A surface that mixes acidic and basic side chains, with only a few nonpolar ones between them, poses a hard chemical problem: a binder must displace water from those charges and offer something in return. This site, formed by helices and loops, belongs to the FAD assembly factor SdhE from Candidatus Endolissoclinum faulkneri. The binder was an antibody Fv, numbered here sequentially along each chain. All structures and binding effects were computed, not measured, and may be mistaken.

Target sequence: MTKALEARKKQLRYRSTHTGSKDTELILGQFANKHLESLGESDLDKYEHLLNIEHNLLYRLITNKKIPDKELDTSVLQMLRMLTLNCIK

Starting design: VH: EVQLVESGGDLVKPGGSLKLSCAASGFNFKYFGMSWVRQTPDKRLEWVATISSSGSYIYYPDTVKGRFTISRDNAKNTLYLQMSSLKSEDTAMYYCTRLLESGYSRGGVFEYWGQGTSVTVSS VL: NIMMTQSPSSLAVSAGEKVTMNCKSSQSLFDSKDGENNLAWYQQKPGQSPKLLIYWASTRYSGVPDRFTGSGSGTDFTLTISSVQTEDLAVYYCHQYLPNSPSTFGGGTKLEIK

In silico complex, binder last:
Amino acid sequence: MTKALEARKKQLRYRSTHTGSKDTELILGQFANKHLESLGESDLDKYEHLLNIEHNLLYRLITNKKIPDKELDTSVLQMLRMLTLNCIK
Amino acid sequence: EVQLVESGGDLVKPGGSLKLSCAASGFNFKYFGMSWVRQTPDKRLEWVATISSSGSYIYYPDTVKGRFTISRDNAKNTLYLQMSSLKSEDTAMYYCTRLLESGYSRGGVFEYWGQGTSVTVSS
Amino acid sequence: NIMMTQSPSSLAVSAGEKVTMNCKSSQSLFDSKDGENNLAWYQQKPGQSPKLLIYWASTRYSGVPDRFTGSGSGTDFTLTISSVQTEDLAVYYCHQYLPNSPSTFGGGTKLEIK
Repeated sequence: MTKALEARKKQLRYRSTHTGSKDTELILGQFANKHLESLGESDLDKYEHLLNIEHNLLYRLITNKKIPDKELDTSVLQMLRMLTLNCIK
Repeated sequence: EVQLVESGGDLVKPGGSLKLSCAASGFNFKYFGMSWVRQTPDKRLEWVATISSSGSYIYYPDTVKGRFTISRDNAKNTLYLQMSSLKSEDTAMYYCTRLLESGYSRGGVFEYWGQGTSVTVSS
Repeated sequence: NIMMTQSPSSLAVSAGEKVTMNCKSSQSLFDSKDGENNLAWYQQKPGQSPKLLIYWASTRYSGVPDRFTGSGSGTDFTLTISSVQTEDLAVYYCHQYLPNSPSTFGGGTKLEIK
């Protein structure tokens, strides 16, 4: 694992727990704990893109309240959606 | 921090051509849809063009279709607007905008706006 | 094209007052596929570019103060500022973004602070 890849994962882990929205932080934090270290670069790109999405839209995407467009319809989103089914009471 | 910086605005004569650029930084440019929106001297806002994240979907209103071409270079994080057959009605401040999503439909919310570049079409 | 009509064209109030401005569309902005009214509000302060305030008619964009509230549905929409601050001096624009229609904007409402 390259030095740059390790730094990227550290940054993404921090962003996962510091989104500014408690609802997204809960789900994204759990995702980072379970999956972030095992993601390849392509899946890290997709996860980072999701972290760049505005909070209200992101929450709708990960809770299955919004149909994702082409760039968002990814395995990473599906992993988040499965995690949400187990997290949300 | 998301930044969008437009350039290339100028004074041109009717029938002339001009190419605008927008340099993007602070986000994964290749995943977001992009648009141009213009503000005319009377302060009206008009949507001008939208391009999807990959560049595969492109939309124009009838007022510019056939005269303007939106394009992007995802390797350079740059959005372009090639304008030709310019008319006095095209006089406006041209804003580069990033959509909330990937731009695979005609509609979209303009999340981030650049500072704009001024185009004047006058004899 | 969907026509967007804003009223009033301008108004002036004292800081701390409540203001309400309206936006009407010539067609319903409800999109059954996403279950939302596809209406956004933008704020443009003097000498600045527009900034997103609200989308989906009532969803406050991240970082926008609580005093800004969007409401309405179908063809009739309202932006309310519950206690106007001096920094709220701006022109406010509504925008429809239905997926199958060219995006269009209202003519704007200019808010002045005494």

## Trial 1: heavy-chain F32W

Predicted binding after heavy-chain F32W, in CDR-H1, was better than that of the starting design. Phe32 had packed against the target's His49, Asn52 and Ile53, and Trp32 kept the same partners. The larger ring probably covered this patch more fully. The mutation was carried forward.

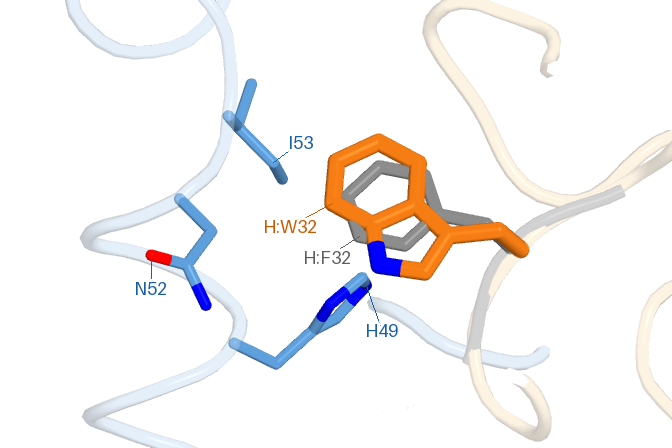
Heavy-chain F32W beside target His49, Asn52 and Ile53, with the old side chain gray, the new one orange and target residues blue. Each close-up shows one of several predicted models, with close polar atoms joined by dashes; only those that persist from model to model count as bonds in the text.

## Trial 2: heavy-chain E101Q

With heavy-chain E101Q, in CDR-H3, modelled binding fell far below that of the best design so far. Glu101 had formed a salt bridge with target Lys66, while lying near the like-charged Asp69. Neutral Gln101 packed against Leu57 and Asp69 but lost the bridge. Light-chain Glu36 paired with Lys66 instead, apparently an inadequate substitute. Glu101 stayed.

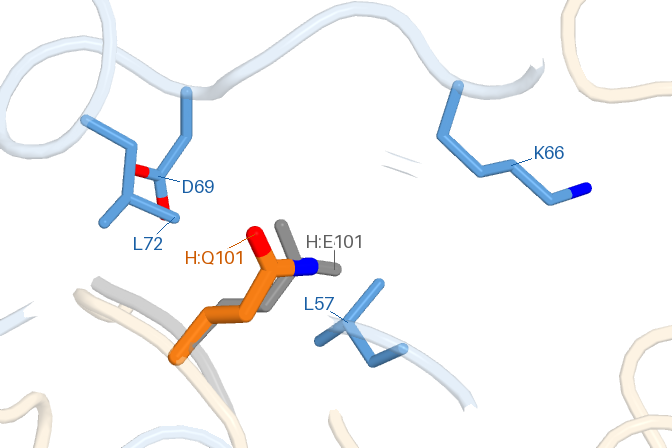
Heavy-chain E101Q with target Leu57, Lys66, Asp69 and Leu72.

## Trial 3: heavy-chain Y31R, W32D, S53E and light-chain Y55W

The variant combining heavy-chain Y31R, W32D and S53E with light-chain Y55W was predicted to bind far less avidly than the best design so far. It could not be placed reliably on the target. Charges replaced both rings at target His49, and an acid replaced the serine bonded to Glu71. Either change could have been costly, as could enlarging the framework tyrosine beside Glu54. None was kept.

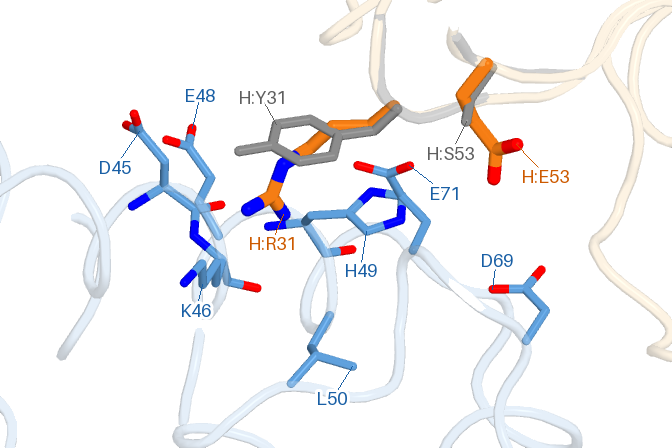
Heavy-chain S53E and Y31R, laid onto the earlier design's pose, near target residues including His49, Asp69 and Glu71.

## Trial 4: heavy-chain Y104E

With heavy-chain Y104E included in CDR-H3, the binder was expected to outbind the best design so far. Tyr104 had packed against target Lys70 and hydrogen-bonded to Glu71. Glu104 packed against Asp69 and Lys70 and bonded to the backbone of Lys70 and Glu71.

A carboxylate can accept hydrogen bonds from backbone NH groups, which may have outweighed repulsion from Asp69 and Glu71. Heavy-chain Ser54 also gained a bond to Glu71, although Ser102 lost one to Asp69. The mutation was carried forward.

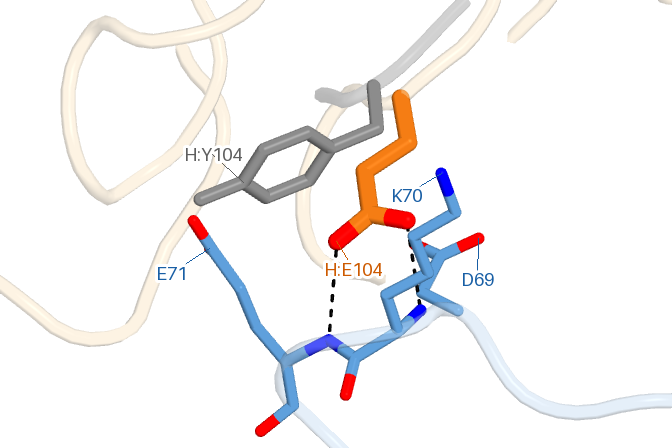
Heavy-chain Y104E with target Asp69, Lys70 and Glu71.

## Trial 5: heavy-chain Y31F, I58T, R106E and light-chain Y55F

Heavy-chain Y31F, I58T and R106E, together with light-chain Y55F, had a positive computed effect on binding relative to the best design so far. Tyr31 had packed only against target His49, whereas Phe31 also reached Asp45 and Lys46 and bonded to His49 through its backbone. Light-chain Phe55 still lay against Glu54 but lacked the tyrosine's hydrogen bonds to Glu54 and the Leu57 backbone.

Heavy-chain positions 58 and 106 had no steady target contact before or after, while Ser52 and Ser53 gained bonds to Glu71. No single mutation could be credited, and all four were carried forward.

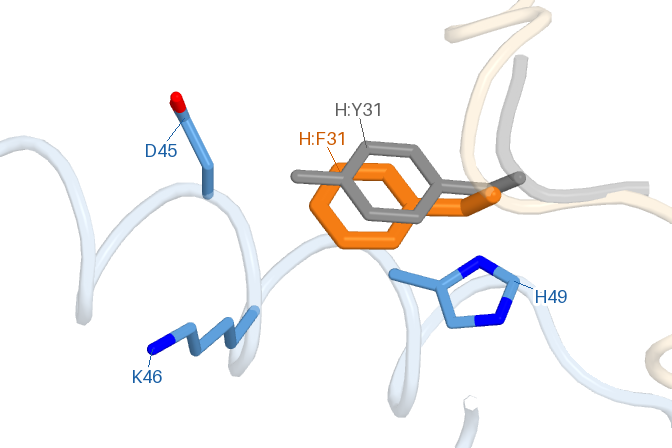
Heavy-chain Y31F with target Asp45, Lys46 and His49.

## Trial 6: heavy-chain E104G

The heavy-chain E104G variant probably bound worse than the best design so far, according to the prediction. Glycine removed the repulsion and made a backbone hydrogen bond to target Asp69, but gave up the glutamate's packing and its bonds to the Lys70 and Glu71 backbone. Those interactions seemed worth their electrostatic cost, and Glu104 stayed.

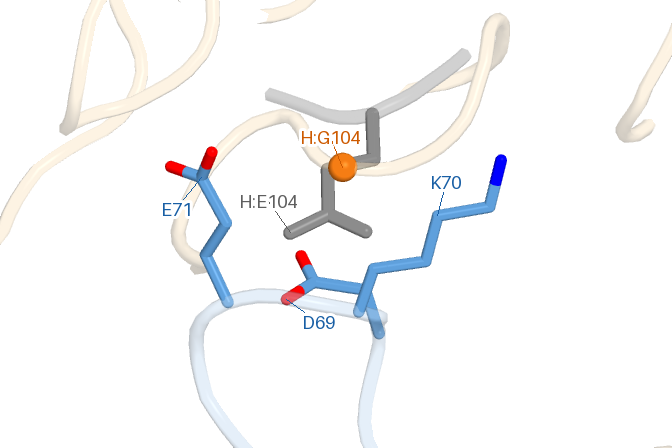
Heavy-chain E104G with target Asp69, Lys70 and Glu71.

## Trial 7: heavy-chain S102E

Computed binding after heavy-chain S102E, in CDR-H3, was worse than that of the best design so far. Glu102 kept serine's backbone bond to target Asp69, added a bond to His49 and packed against Glu71 and Leu72. However, it brought another negative charge near Asp69, and heavy-chain Phe31 and Glu101 each lost a hydrogen bond. These costs probably outweighed the new contacts, and Ser102 stayed.

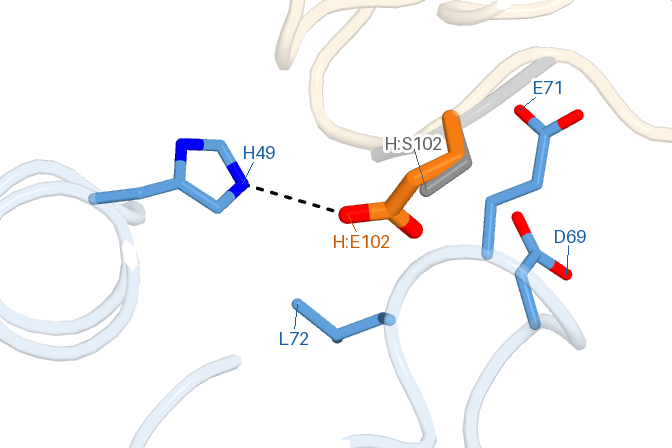
Heavy-chain S102E with target His49, Asp69, Glu71 and Leu72.

## Trial 8: heavy-chain R98Q

Heavy-chain R98Q, at the base of CDR-H3, moved modelled binding downward from the best design so far. Arg98 had only grazed target Asn52, and Gln98 made no steady contact. Heavy-chain Phe31 and Glu101 lost bonds to His49 and the Asp69 backbone, respectively, suggesting that the arginine helped position the loops. It was retained.

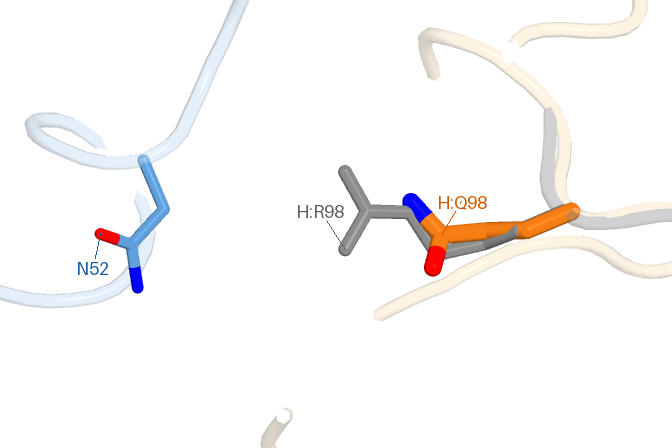
Heavy-chain R98Q near target Asn52.

## Trial 9: light-chain T59N

The light-chain T59N variant was predicted to bind about as well as the best design so far. In CDR-L2, Thr59 had packed against target Asn56, and Asn59 did so too while adding a hydrogen bond. That bond may merely have replaced one to water. Thr59 stayed.

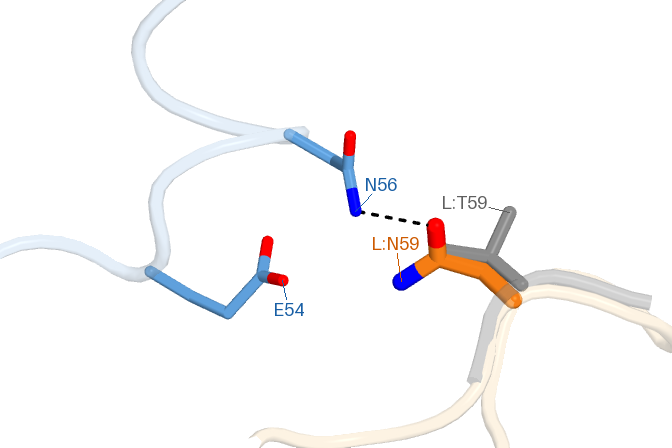
Light-chain T59N with target Glu54 and Asn56.

## Trial 10: heavy-chain S54L, Y57M, E101R and light-chain Y61R

With heavy-chain S54L, Y57M and E101R and light-chain Y61R included, the binder was expected to fall far short of the best design so far. Arg101 formed a salt bridge with target Asp69 in place of the glutamate's bridge to Lys66. Heavy-chain Leu54 lost serine's bonds to Glu71, Met57 lost a marginal contact, and light-chain Arg61 packed against Glu54 as tyrosine had. Losing the Lys66 bridge echoed E101Q, but the cause was not isolated. None was kept.

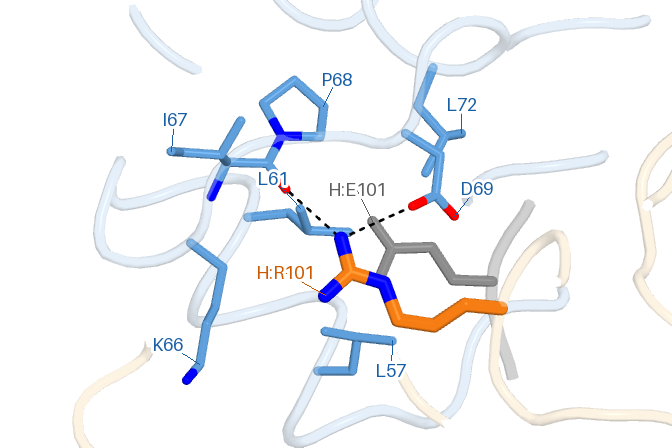
Heavy-chain E101R with target residues including Lys66, Ile67 and Asp69.

## Trial 11: heavy-chain W32V

Heavy-chain W32V had a strongly negative computed effect on binding relative to the best design so far. Tryptophan had covered target His49, Asn52 and Ile53, whereas valine scarcely reached His49. Heavy-chain Glu101 also lost contacts with Asp69 and Leu72. The order of Trp over Phe over Val suggested that this patch needed a broad ring. Trp32 stayed.

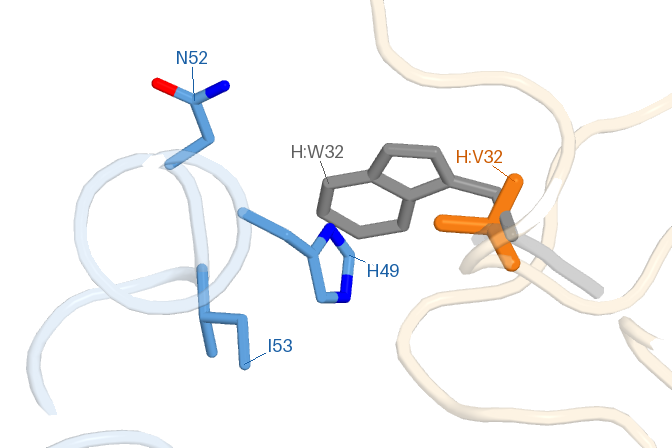
Heavy-chain W32V with target His49, Asn52 and Ile53.

## Trial 12: heavy-chain R98F

The heavy-chain R98F variant probably bound far worse than the best design so far, by the model's estimate. No dependable binding arrangement emerged. Arginine's faint contact with target Asn52 could not explain so large an effect, which, like R98Q, suggested a structural role. Arg98 stayed.

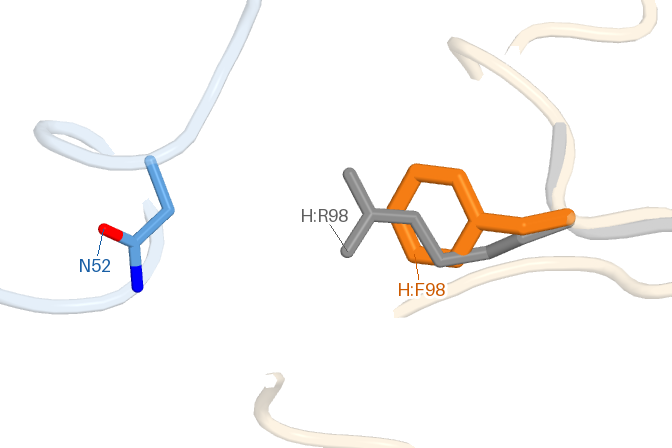
Heavy-chain R98F, laid onto the earlier design's pose, near target Asn52.

## Trial 13: heavy-chain S102H

Predicted binding after heavy-chain S102H was on par with that of the best design so far. His102 only brushed target Asp69, losing serine's backbone bond, and heavy-chain Glu101 also lost contact with Asp69. Reduced repulsion and a new salt bridge between light-chain Asp34 and target Lys66 may have compensated. Ser102 stayed, although charge seemed to matter more than size here.

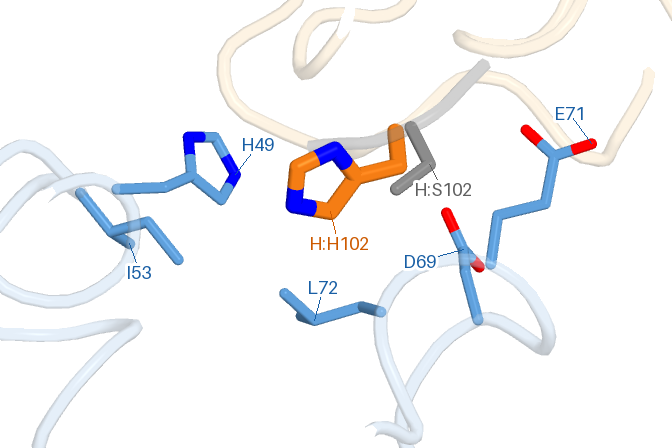
Heavy-chain S102H with target residues including His49, Asp69 and Glu71.

## Trial 14: heavy-chain S54N, R98Q and light-chain D34R, T59R

Combining heavy-chain S54N and R98Q with light-chain D34R and T59R moved modelled binding far below that of the best design so far. The complex was too uncertain to assign contacts. R98Q had already been unfavorable alone. S54N altered a partner of target Glu71, T59R added bulk beside Asn56, and D34R in CDR-L1 put a positive charge near Arg60 and Lys65. Their separate effects were unknown, and none was kept.

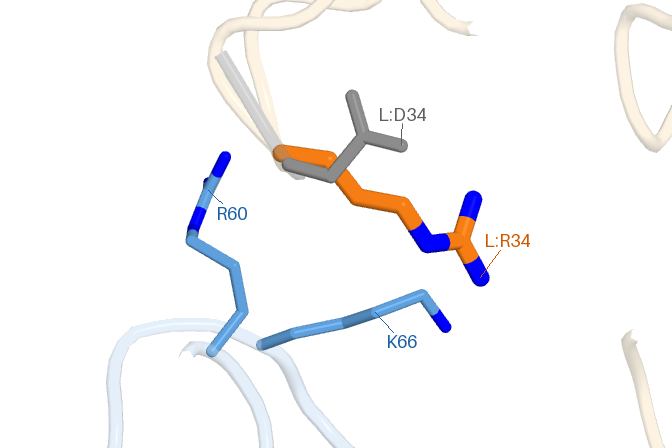
Light-chain D34R, laid onto the earlier design's pose, near target Arg60 and Lys66.

## Trial 15: heavy-chain F31M, R98G, E104D and light-chain R60M

The variant with heavy-chain F31M, R98G and E104D and light-chain R60M was predicted to bind far less avidly than the best design so far. It too lacked a reliable placement. It removed the ring at target His49, stripped the side chain from heavy-chain position 98 and shortened the acid that had reached the Lys70 and Glu71 backbone. Light-chain Arg60 had only skirted Glu54 and Asn56. Any of these changes might have contributed, and none was kept.

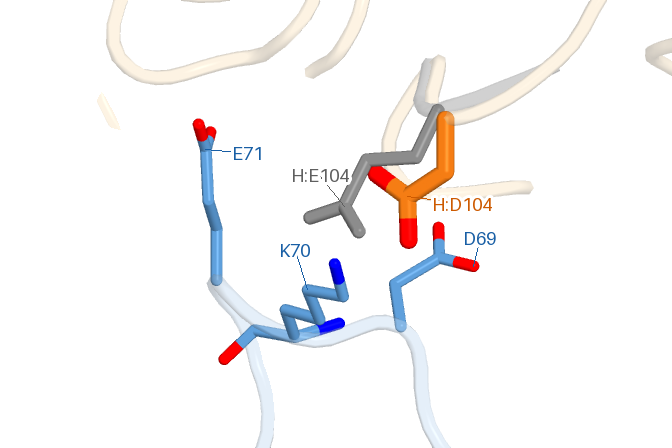
Heavy-chain E104D, laid onto the earlier design's pose, near target Asp69, Lys70 and Glu71.

## The final design and what the target wanted

The best design overall came from trial 5 and was predicted to bind far better than the start. It carried heavy-chain Y31F, F32W, I58T, Y104E and R106E, plus light-chain Y55F.

Final design: VH: EVQLVESGGDLVKPGGSLKLSCAASGFNFKFWGMSWVRQTPDKRLEWVATISSSGSYTYYPDTVKGRFTISRDNAKNTLYLQMSSLKSEDTAMYYCTRLLESGESEGGVFEYWGQGTSVTVSS VL: NIMMTQSPSSLAVSAGEKVTMNCKSSQSLFDSKDGENNLAWYQQKPGQSPKLLIFWASTRYSGVPDRFTGSGSGTDFTLTISSVQTEDLAVYYCHQYLPNSPSTFGGGTKLEIK

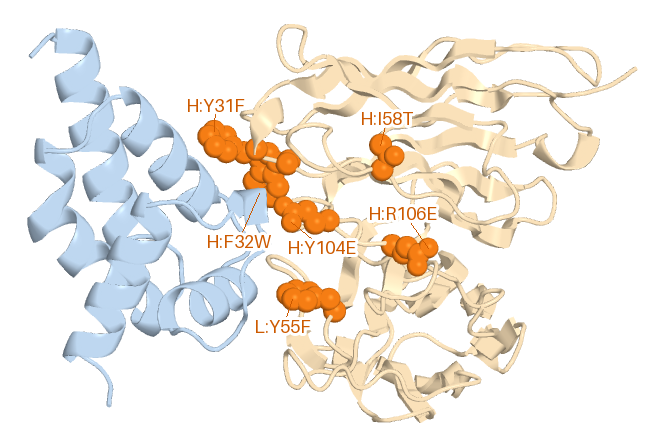
The final complex, with the target pale blue, the binder pale orange and side chains that differ from the start as orange spheres.

The predictions favored aromatic cover around target His49, from heavy-chain Phe31 and especially Trp32. They favored glutamate at heavy-chain position 101, paired with Lys66, and at 104, reaching the backbone of Lys70 and Glu71. Heavy-chain serines 52 to 54 in CDR-H2 supplied hydrogen bonds to Glu71. On the light chain, Glu36 paired with target Arg60, Trp56 covered Asn56, Leu57 and Arg60, and the rings of Phe55 and Tyr61 lay against Glu54. None of these serines or light-chain residues was tested alone.

The predictions argued against shrinking heavy-chain Trp32, neutralizing Glu101, removing the Glu104 side chain, adding an acid at position 102 or replacing Arg98, despite its slight contact. Extra hydrogen bonds did not by themselves improve predicted binding, so each had to be weighed against the charges nearby and the contacts it displaced.